Student: This site on 7,8-dihydroneopterin aldolase poses an awkward chemical problem. A cluster of acidic side chains lies beside a greasy loop, with arginines at the edges. How can one small binder suit them all?

The target sequence: MSEILISGLRVRANIGVPDEERAEMQELEFDLRIRTALAFDQMEDTLSKTIDYAQVCQRVSEIAAEKPRNLIETLADEVACKILAEFDAASVEVELRKFILPETRHVAVRCTRVRG

The starting minibinder: NNSPELAGLSPPERREQRRRDERILPYLLQYLYIAVYEAGDMTPYNRQQLIERLIRMIQRVMARLA

Computed backbone of the complex, before any changes:
């Protein structure tokens, strides 16, 4: 099983249920775990046969900044869906972290989308 | 009150905004106190970002309530 891991990707987003929280961008953190369609030993050292993780990072940042959202669940699911649809991935697991409750390290949500 | 965020709101909308502001302000103040004095497991970077954002949120709420 072949996976690409993107760990600690920071993005900025207008997000949160309270209007006051959502009004100003806040920094969020993503981990992505992406299963490639081809196993690594089938890629023949060829860029076109893998997933360009730099483009994934850029796309995640764009999705996060595109519009305000209330729930981090919504953003996480949308990122998983769009990355799965736009890149040649067999599955995309997303963990999204918000730093809002000072008594915690973070609040996080995790979801996975699998190509049908 | 001449806060830009209240401009264009009807009297009922202004009353609703005041109710929301009054509900959230105690929680913002509590979160700021915890972030400053009772550090959790948050990294120093994330903690500082939260403190700065809480201060800005409080300032906007207090300006609307003034």
């Amino acid at each position: 099983m072949s996976e690409i891991l993107i760990s600690g990707l920071r993005v900025r987003a207008n997000i949160g249920v309270p209007d006051e929280e959502r009004a100003e961008m806040q920094e969020l953190e993503f981990d992505l775990r992406i299963r490639t369609a081809l196993a690594f030993d089938q890629m023949e050292d060829t860029l076109s046969k893998t997933i360009d993780y730099a483009q994934v990072c850029q796309r995640v940042s764009e999705i996060a900044a595109e519009k305000p959202r209330n729930l981090i669940e919504t953003l996480a699911d949308e990122v998983a869906c769009k990355i799965l649809a736009e890149f040649d991935a067999a599955s995309v697991e997303v963990e999204l972290r918000k730093f809002i409750l000072p008594e915690t390290r973070h609040v996080a949500v995790r979801c996975t989308r699998v190509r049908g | 009150n001449n806060s830009p965020e209240l401009a264009g709101l009807s009297p009922p909308e202004r009353r609703e905004q005041r109710r929301r502001d009054e509900r959230i302000l105690p929680y913002l103040l509590q979160y700021l106190y915890i972030a400053v004095y009772e550090a959790g497991d948050m990294t120093p970077y994330n903690r500082q970002q939260l403190i700065e954002r809480l201060i800005r949120m409080i300032q906007r709420v207090m300006a609307r309530l003034a």

Tutor: It uses two helices and the loop between them. The target's acidic stretch includes D19, E20, E21 and E24, and its greasy loop runs from F99 to P102. Each trial makes replacements in the binder and is compared with the running best. The structures and every effect on binding are computed judgments of a predicted interface, with nothing measured.

Student: The first trial pairs D21E with D41Y. Binder D21 sits near the like charge of target E20, and D41 forms a salt bridge with target R105. What happens?

Tutor: The pair is predicted to bind worse, so the start remains the running best. The variant has no reliable placement on the target. Tyrosine cannot keep the salt bridge and glutamate keeps the negative charge, but either could be responsible.

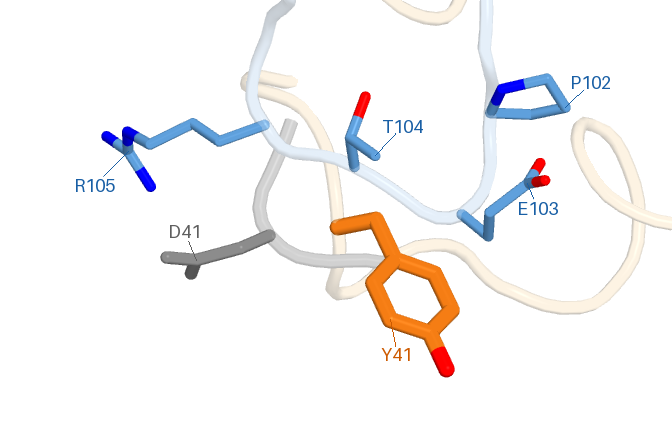
D41Y beside target P102, E103, T104 and R105, with the old side chain gray, the new one orange and target residues blue. In every panel, a dashed line is a polar contact in that particular model; the text follows the consensus of the predictions, so the two can differ.

Student: What about N46H, in the second helix? The asparagine hydrogen-bonds to target R10 and touches F99.

Tutor: It ranks higher and becomes the running best. Histidine keeps the contact with target F99 but gives up the bond to R10, while binder I34 gains a contact with target E103. A ring may suit the aromatic neighbor better than a small amide does.

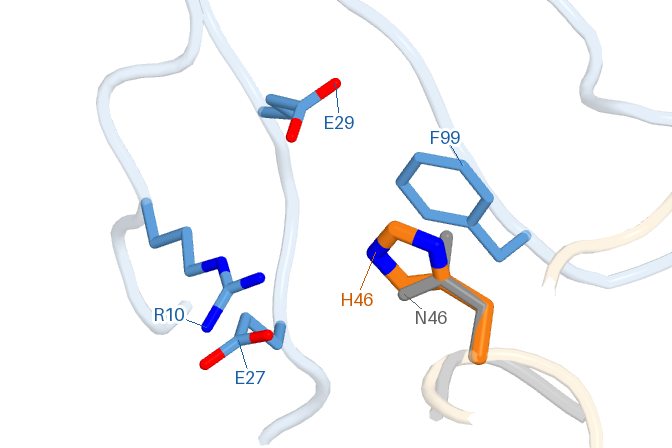
N46H with target R10, E27, E29 and F99.

Student: Next come A35Q and V61F. The alanine rests against target P102, the valine against target E20.

Tutor: Predicted binding is much weaker, and the binder's position becomes uncertain. Both replacements add bulk at existing contacts, so crowding is plausible at either one. Neither is kept.

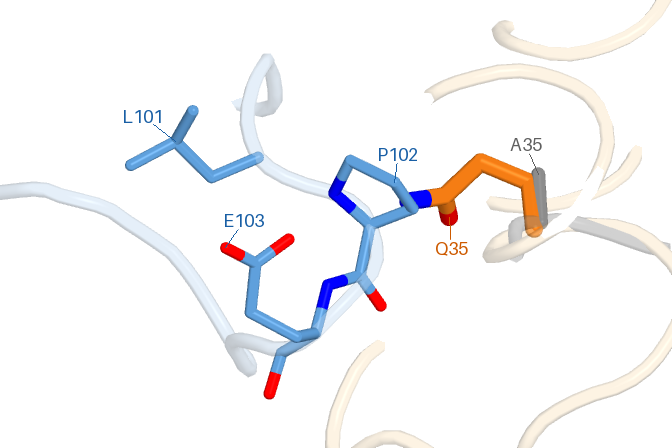
A35Q laid onto the earlier design's pose, near target L101, P102 and E103.

Student: Suppose L28Y comes with H46N. L28 has no consistent partner on the target, and H46 touches target F99.

Tutor: The calculation strongly disfavors this pair, and it is dropped. There is no dependable arrangement to inspect. Restoring asparagine undoes the earlier gain, which may explain some of the loss, but the tyrosine's share is unknown.

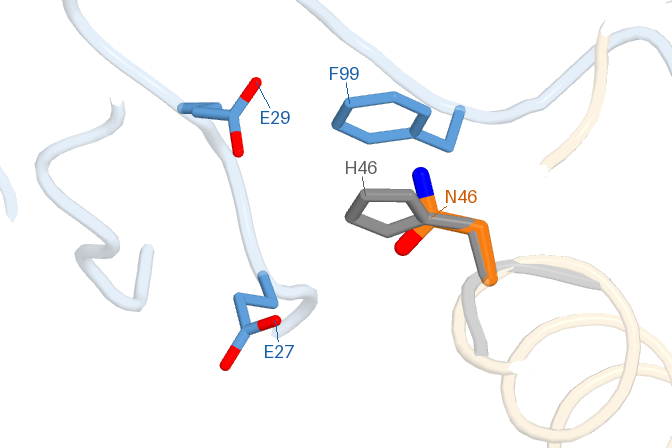
H46N laid onto the earlier design's pose, near target E27, E29 and F99.

Student: R53, midway along the second helix, touches target Q26 and hydrogen-bonds to it. How does R53H fare?

Tutor: It ranks lower, so arginine stays. Histidine still touches target Q26 and bonds to the backbone of target E21, but the hydrogen bond to Q26 goes, as does binder R60's salt bridge with target E20. Arginine's reach and charge probably suit this acidic neighborhood better.

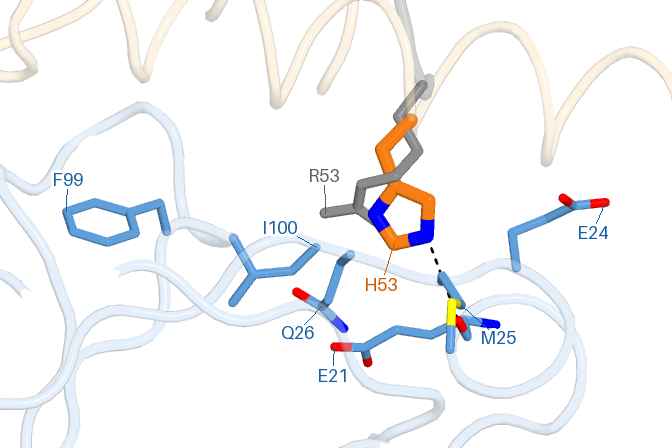
R53H with target E21, E24, M25, Q26, F99 and I100.

Student: And D41P, in the connecting loop, where the aspartate pairs with target R105?

Tutor: This is predicted to bind better and is carried forward. Proline lies against target E103, T104 and R105, although the salt bridge is lost, along with a backbone hydrogen bond from binder G40 to target P102. A broader fit and a stiffer loop may outweigh those losses.

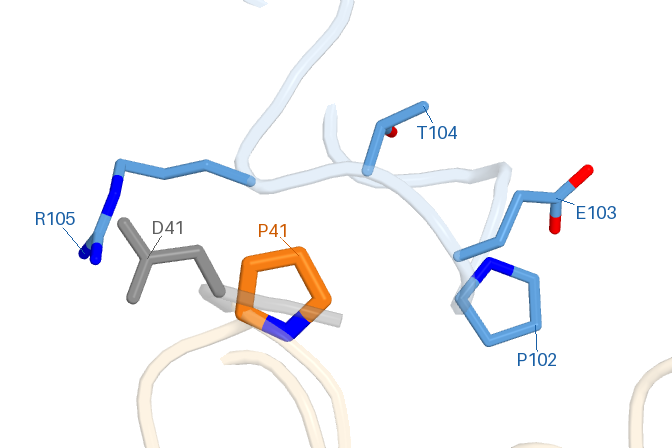
D41P against target P102, E103, T104 and R105.

Student: Now L28Y is combined with Y45R. L28 still lacks a regular contact, while Y45 leans on target R10 and E27 and hydrogen-bonds to E27.

Tutor: Together they are computed to be favorable, and both join the running best. Y28 reaches target E20, touching it and donating a hydrogen bond. R45 forms a salt bridge with target E27 despite the nearby positive R10, and binder H46 also bonds to E27. Each offers an acid a suitable partner, so the credit cannot be divided.

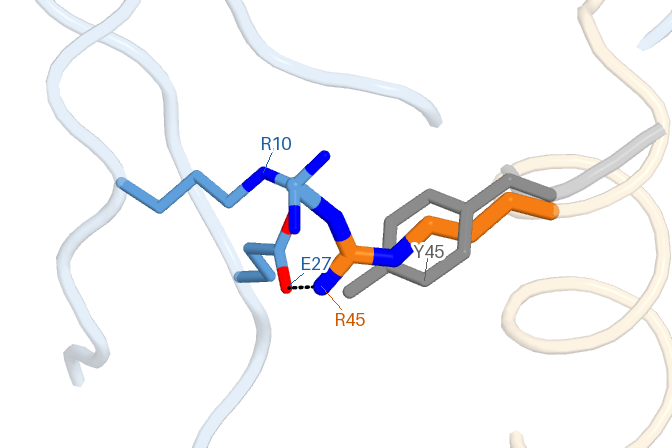
Y45R with target R10 and E27.

Student: What of two conservative replacements, E5D and V61I? E5 touches target D19, and V61 touches target E20.

Tutor: Predicted binding is weaker, and both are discarded. The shorter D5 loses touch with the target. I61 still meets target E20, but binder Y28 loses its hydrogen bond there. The extra carbon might disturb that corner, though E5D could also contribute.

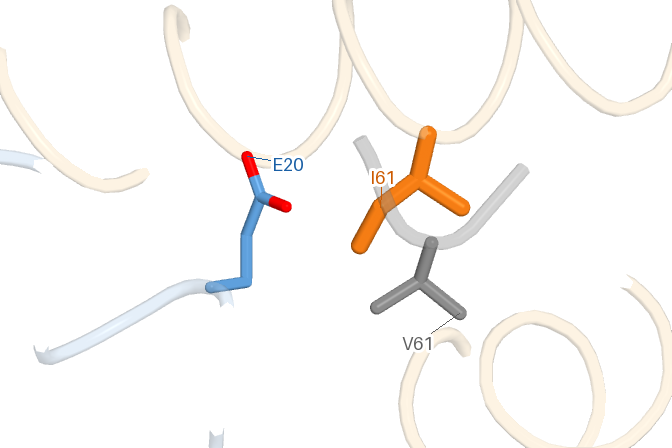
V61I beside target E20.

Student: M42, in the binder's loop, lies against target F99. What does M42E do?

Tutor: It ranks far lower, so methionine remains. Glutamate gains a salt bridge with target R105 but leaves F99. An exposed charge pair, competing with water, probably cannot repay the loss of greasy contact with an aromatic ring.

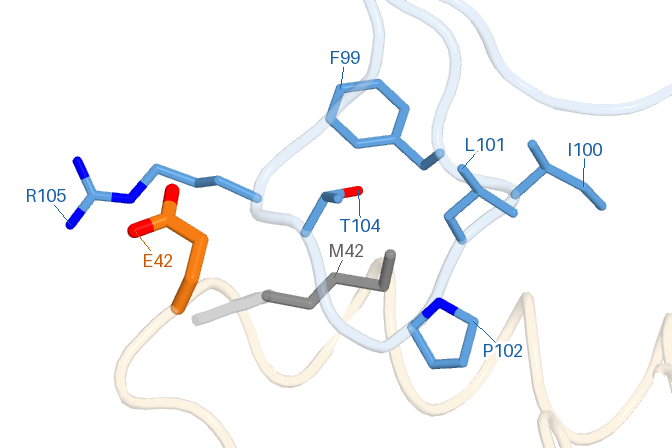
M42E with target F99, I100, L101, P102, T104 and R105.

Student: Consider P41D with R45Y, both returning to starting residues. P41 spans target E103 to R105, and R45 touches target R10 and pairs with E27.

Tutor: The calculation disfavors the reversal, leaving the running best unchanged. D41 touches only target R105. Y45 hydrogen-bonds to target E27 in place of the salt bridge, and binder H46 loses its bond to E27. This agrees with the earlier preference for proline, but does not isolate arginine's value.

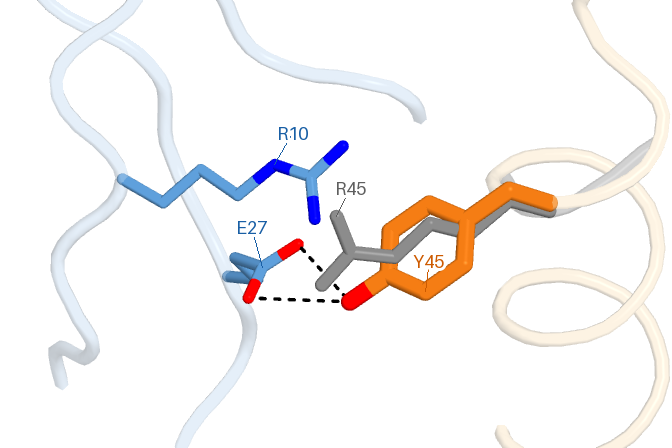
R45Y with target R10 and E27.

Student: How about T43E with H46L? T43 has no lasting target contact, while H46 bonds to target E27 and touches F99.

Tutor: This pair is predicted to bind better and becomes the running best. L46 nestles against target E27 and F99, and binder R53 gains a hydrogen bond to the F99 backbone. E43 stays clear of the target. Leucine beside an aromatic ring is an appealing explanation, but glutamate could help indirectly, perhaps by stabilizing the start of the helix.

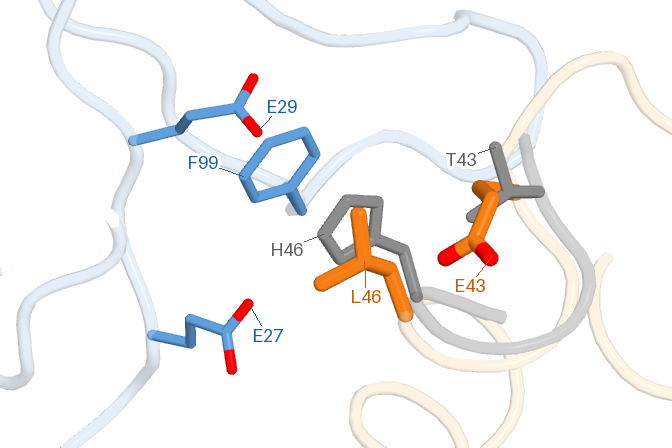
H46L and T43E, with target E27, E29 and F99.

Student: R56 lies along target E24 and forms a salt bridge with it. What follows from R56K?

Tutor: Predicted binding is about the same, and arginine is retained. Lysine keeps both interactions with target E24, suggesting that either long, positive side chain serves here.

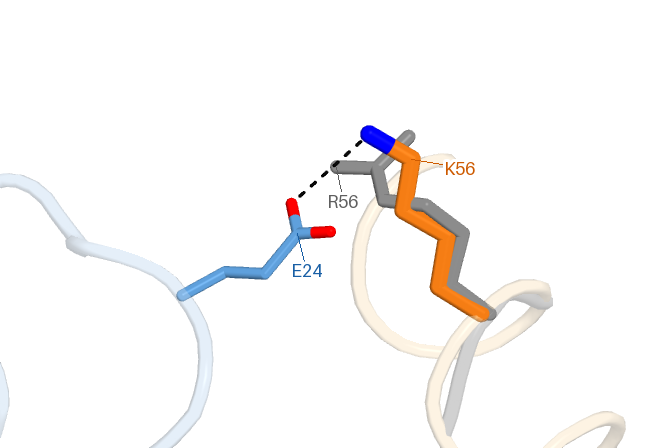
R56K beside target E24.

Student: Then V61E, at the valine that touches target E20?

Tutor: That is computed to be strongly unfavorable, and valine stays. E61 puts a negative charge close to target E20, where the two probably repel. It also removes a small nonpolar contact.

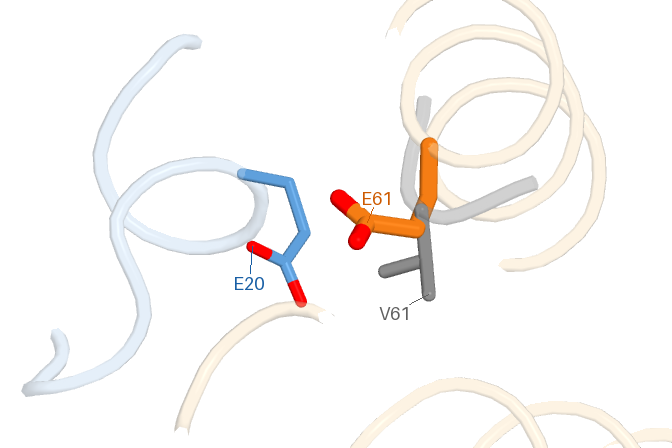
V61E beside target E20.

Student: Q30, in the first helix, makes no regular contact with the target. How does Q30R compare?

Tutor: It ranks about level and is not adopted. Arginine does reach target E103 and forms a salt bridge. Perhaps the cost of shedding water and restraining a flexible side chain cancels the attraction.

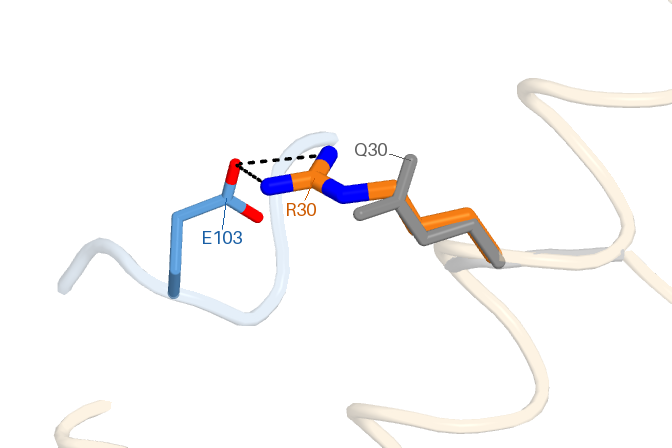
Q30R with target E103.

Student: Take P41Y with R60K. P41 lies across target E103, T104 and R105, and R60 touches target E20.

Tutor: The pair is predicted to bind much worse and is set aside. K60 still touches target E20. Y41 bonds to the backbone of target P102 and touches E103 and R105, but loses T104, while binder M42 leaves target F99. The larger ring may displace the loop, though lysine's part cannot be separated.

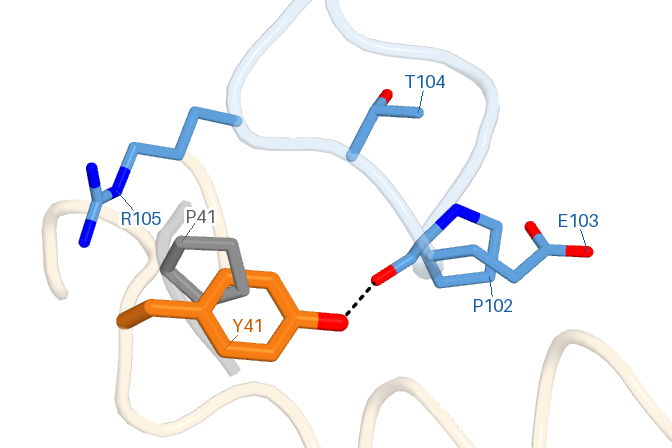
P41Y with target P102, E103, T104 and R105.

Student: What about E5V with Y28F? E5 now only grazes target D19, and Y28 both touches and hydrogen-bonds to target E20.

Tutor: They rank lower, so neither is kept. V5 has no persistent contact. F28 still rests on target E20 but lacks the hydroxyl for a hydrogen bond. That loss is a plausible cause, even though binder R60 gains a salt bridge with E20, but E5V may matter too.

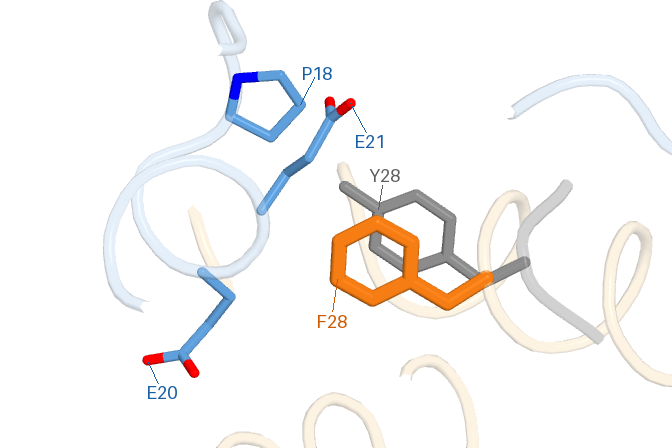
Y28F with target P18, E20 and E21.

Student: Now A35F accompanies R56K. A35 sits against target P102, and R56 pairs with target E24.

Tutor: Predicted binding is far weaker, with no trustworthy position for the binder, and the running best stands. R56K alone made little difference to this same design, which points to A35F. There is probably too little room beside target P102 for a large ring.

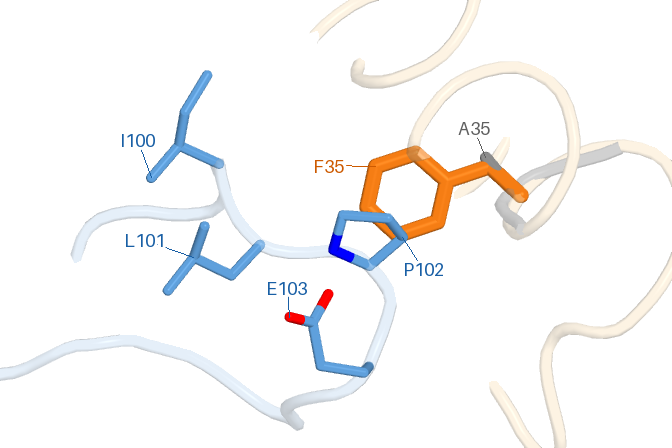
A35F laid onto the earlier design's pose, near target I100, L101, P102 and E103.

Student: And V61K, again where valine meets target E20?

Tutor: The calculation strongly disfavors it, so valine is retained. Lysine forms a salt bridge with target E20, while binder R60 loses its contact there. Since both charges fare badly at this position, the likelier requirement is a compact, nonpolar side chain. That also fits the paired losses with phenylalanine and isoleucine.

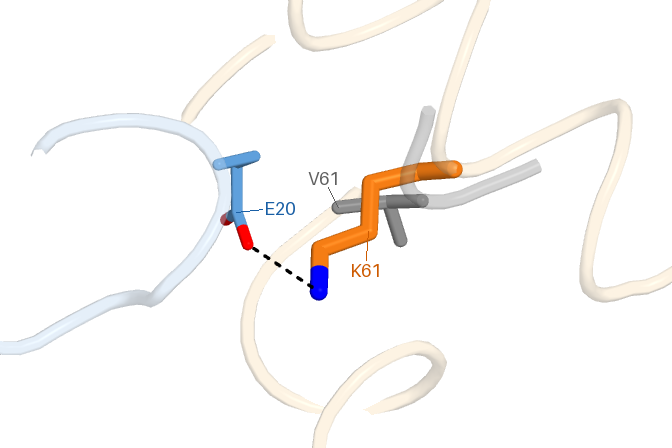
V61K beside target E20.

Student: Which design comes out best overall?

Tutor: The one carrying L28Y, D41P, T43E, Y45R and N46L, with position 46 reached by way of histidine. It ranks far higher than the start and its interface is predicted with confidence, though whether it really binds is unknown.

Its sequence: NNSPELAGLSPPERREQRRRDERILPYYLQYLYIAVYEAGPMEPRLRQQLIERLIRMIQRVMARLA

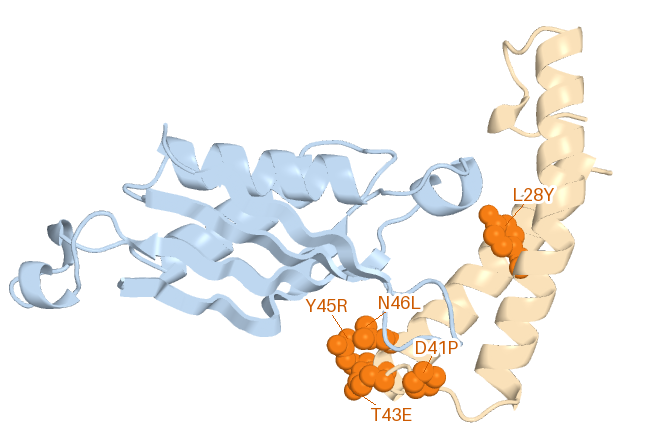
The whole final complex, with the target pale blue, the binder pale orange and side chains that differ from the start as orange spheres.

Student: So what does this target want from a binder?

Tutor: At the target's F99 to P102 loop, the predictions favor close nonpolar contact. Binder M42 and L46 meet target F99, while binder Y31, I34, A35 and L50 gather around target P102, with position 35 apparently needing to stay small. Proline at binder position 41 suits the adjoining target stretch, E103 to R105.

On the polar side, they favor arginine over histidine at binder position 53, and accept arginine or lysine at 56, opposite target E24. Binder Y28 bonding to target E20 and R45 pairing with target E27 are favored as a pair. Binder M57, R60, V61 and R64 also surround target E20, with compact valine preferred at 61.

The predictions argue against bulk at binder position 35, either charge at 61, and trading the greasy contact at 42 for a charge pair. M42E, Q30R and V61K each make a new salt bridge without improving predicted binding, so a charge partner appears useful only where the side chain also fits.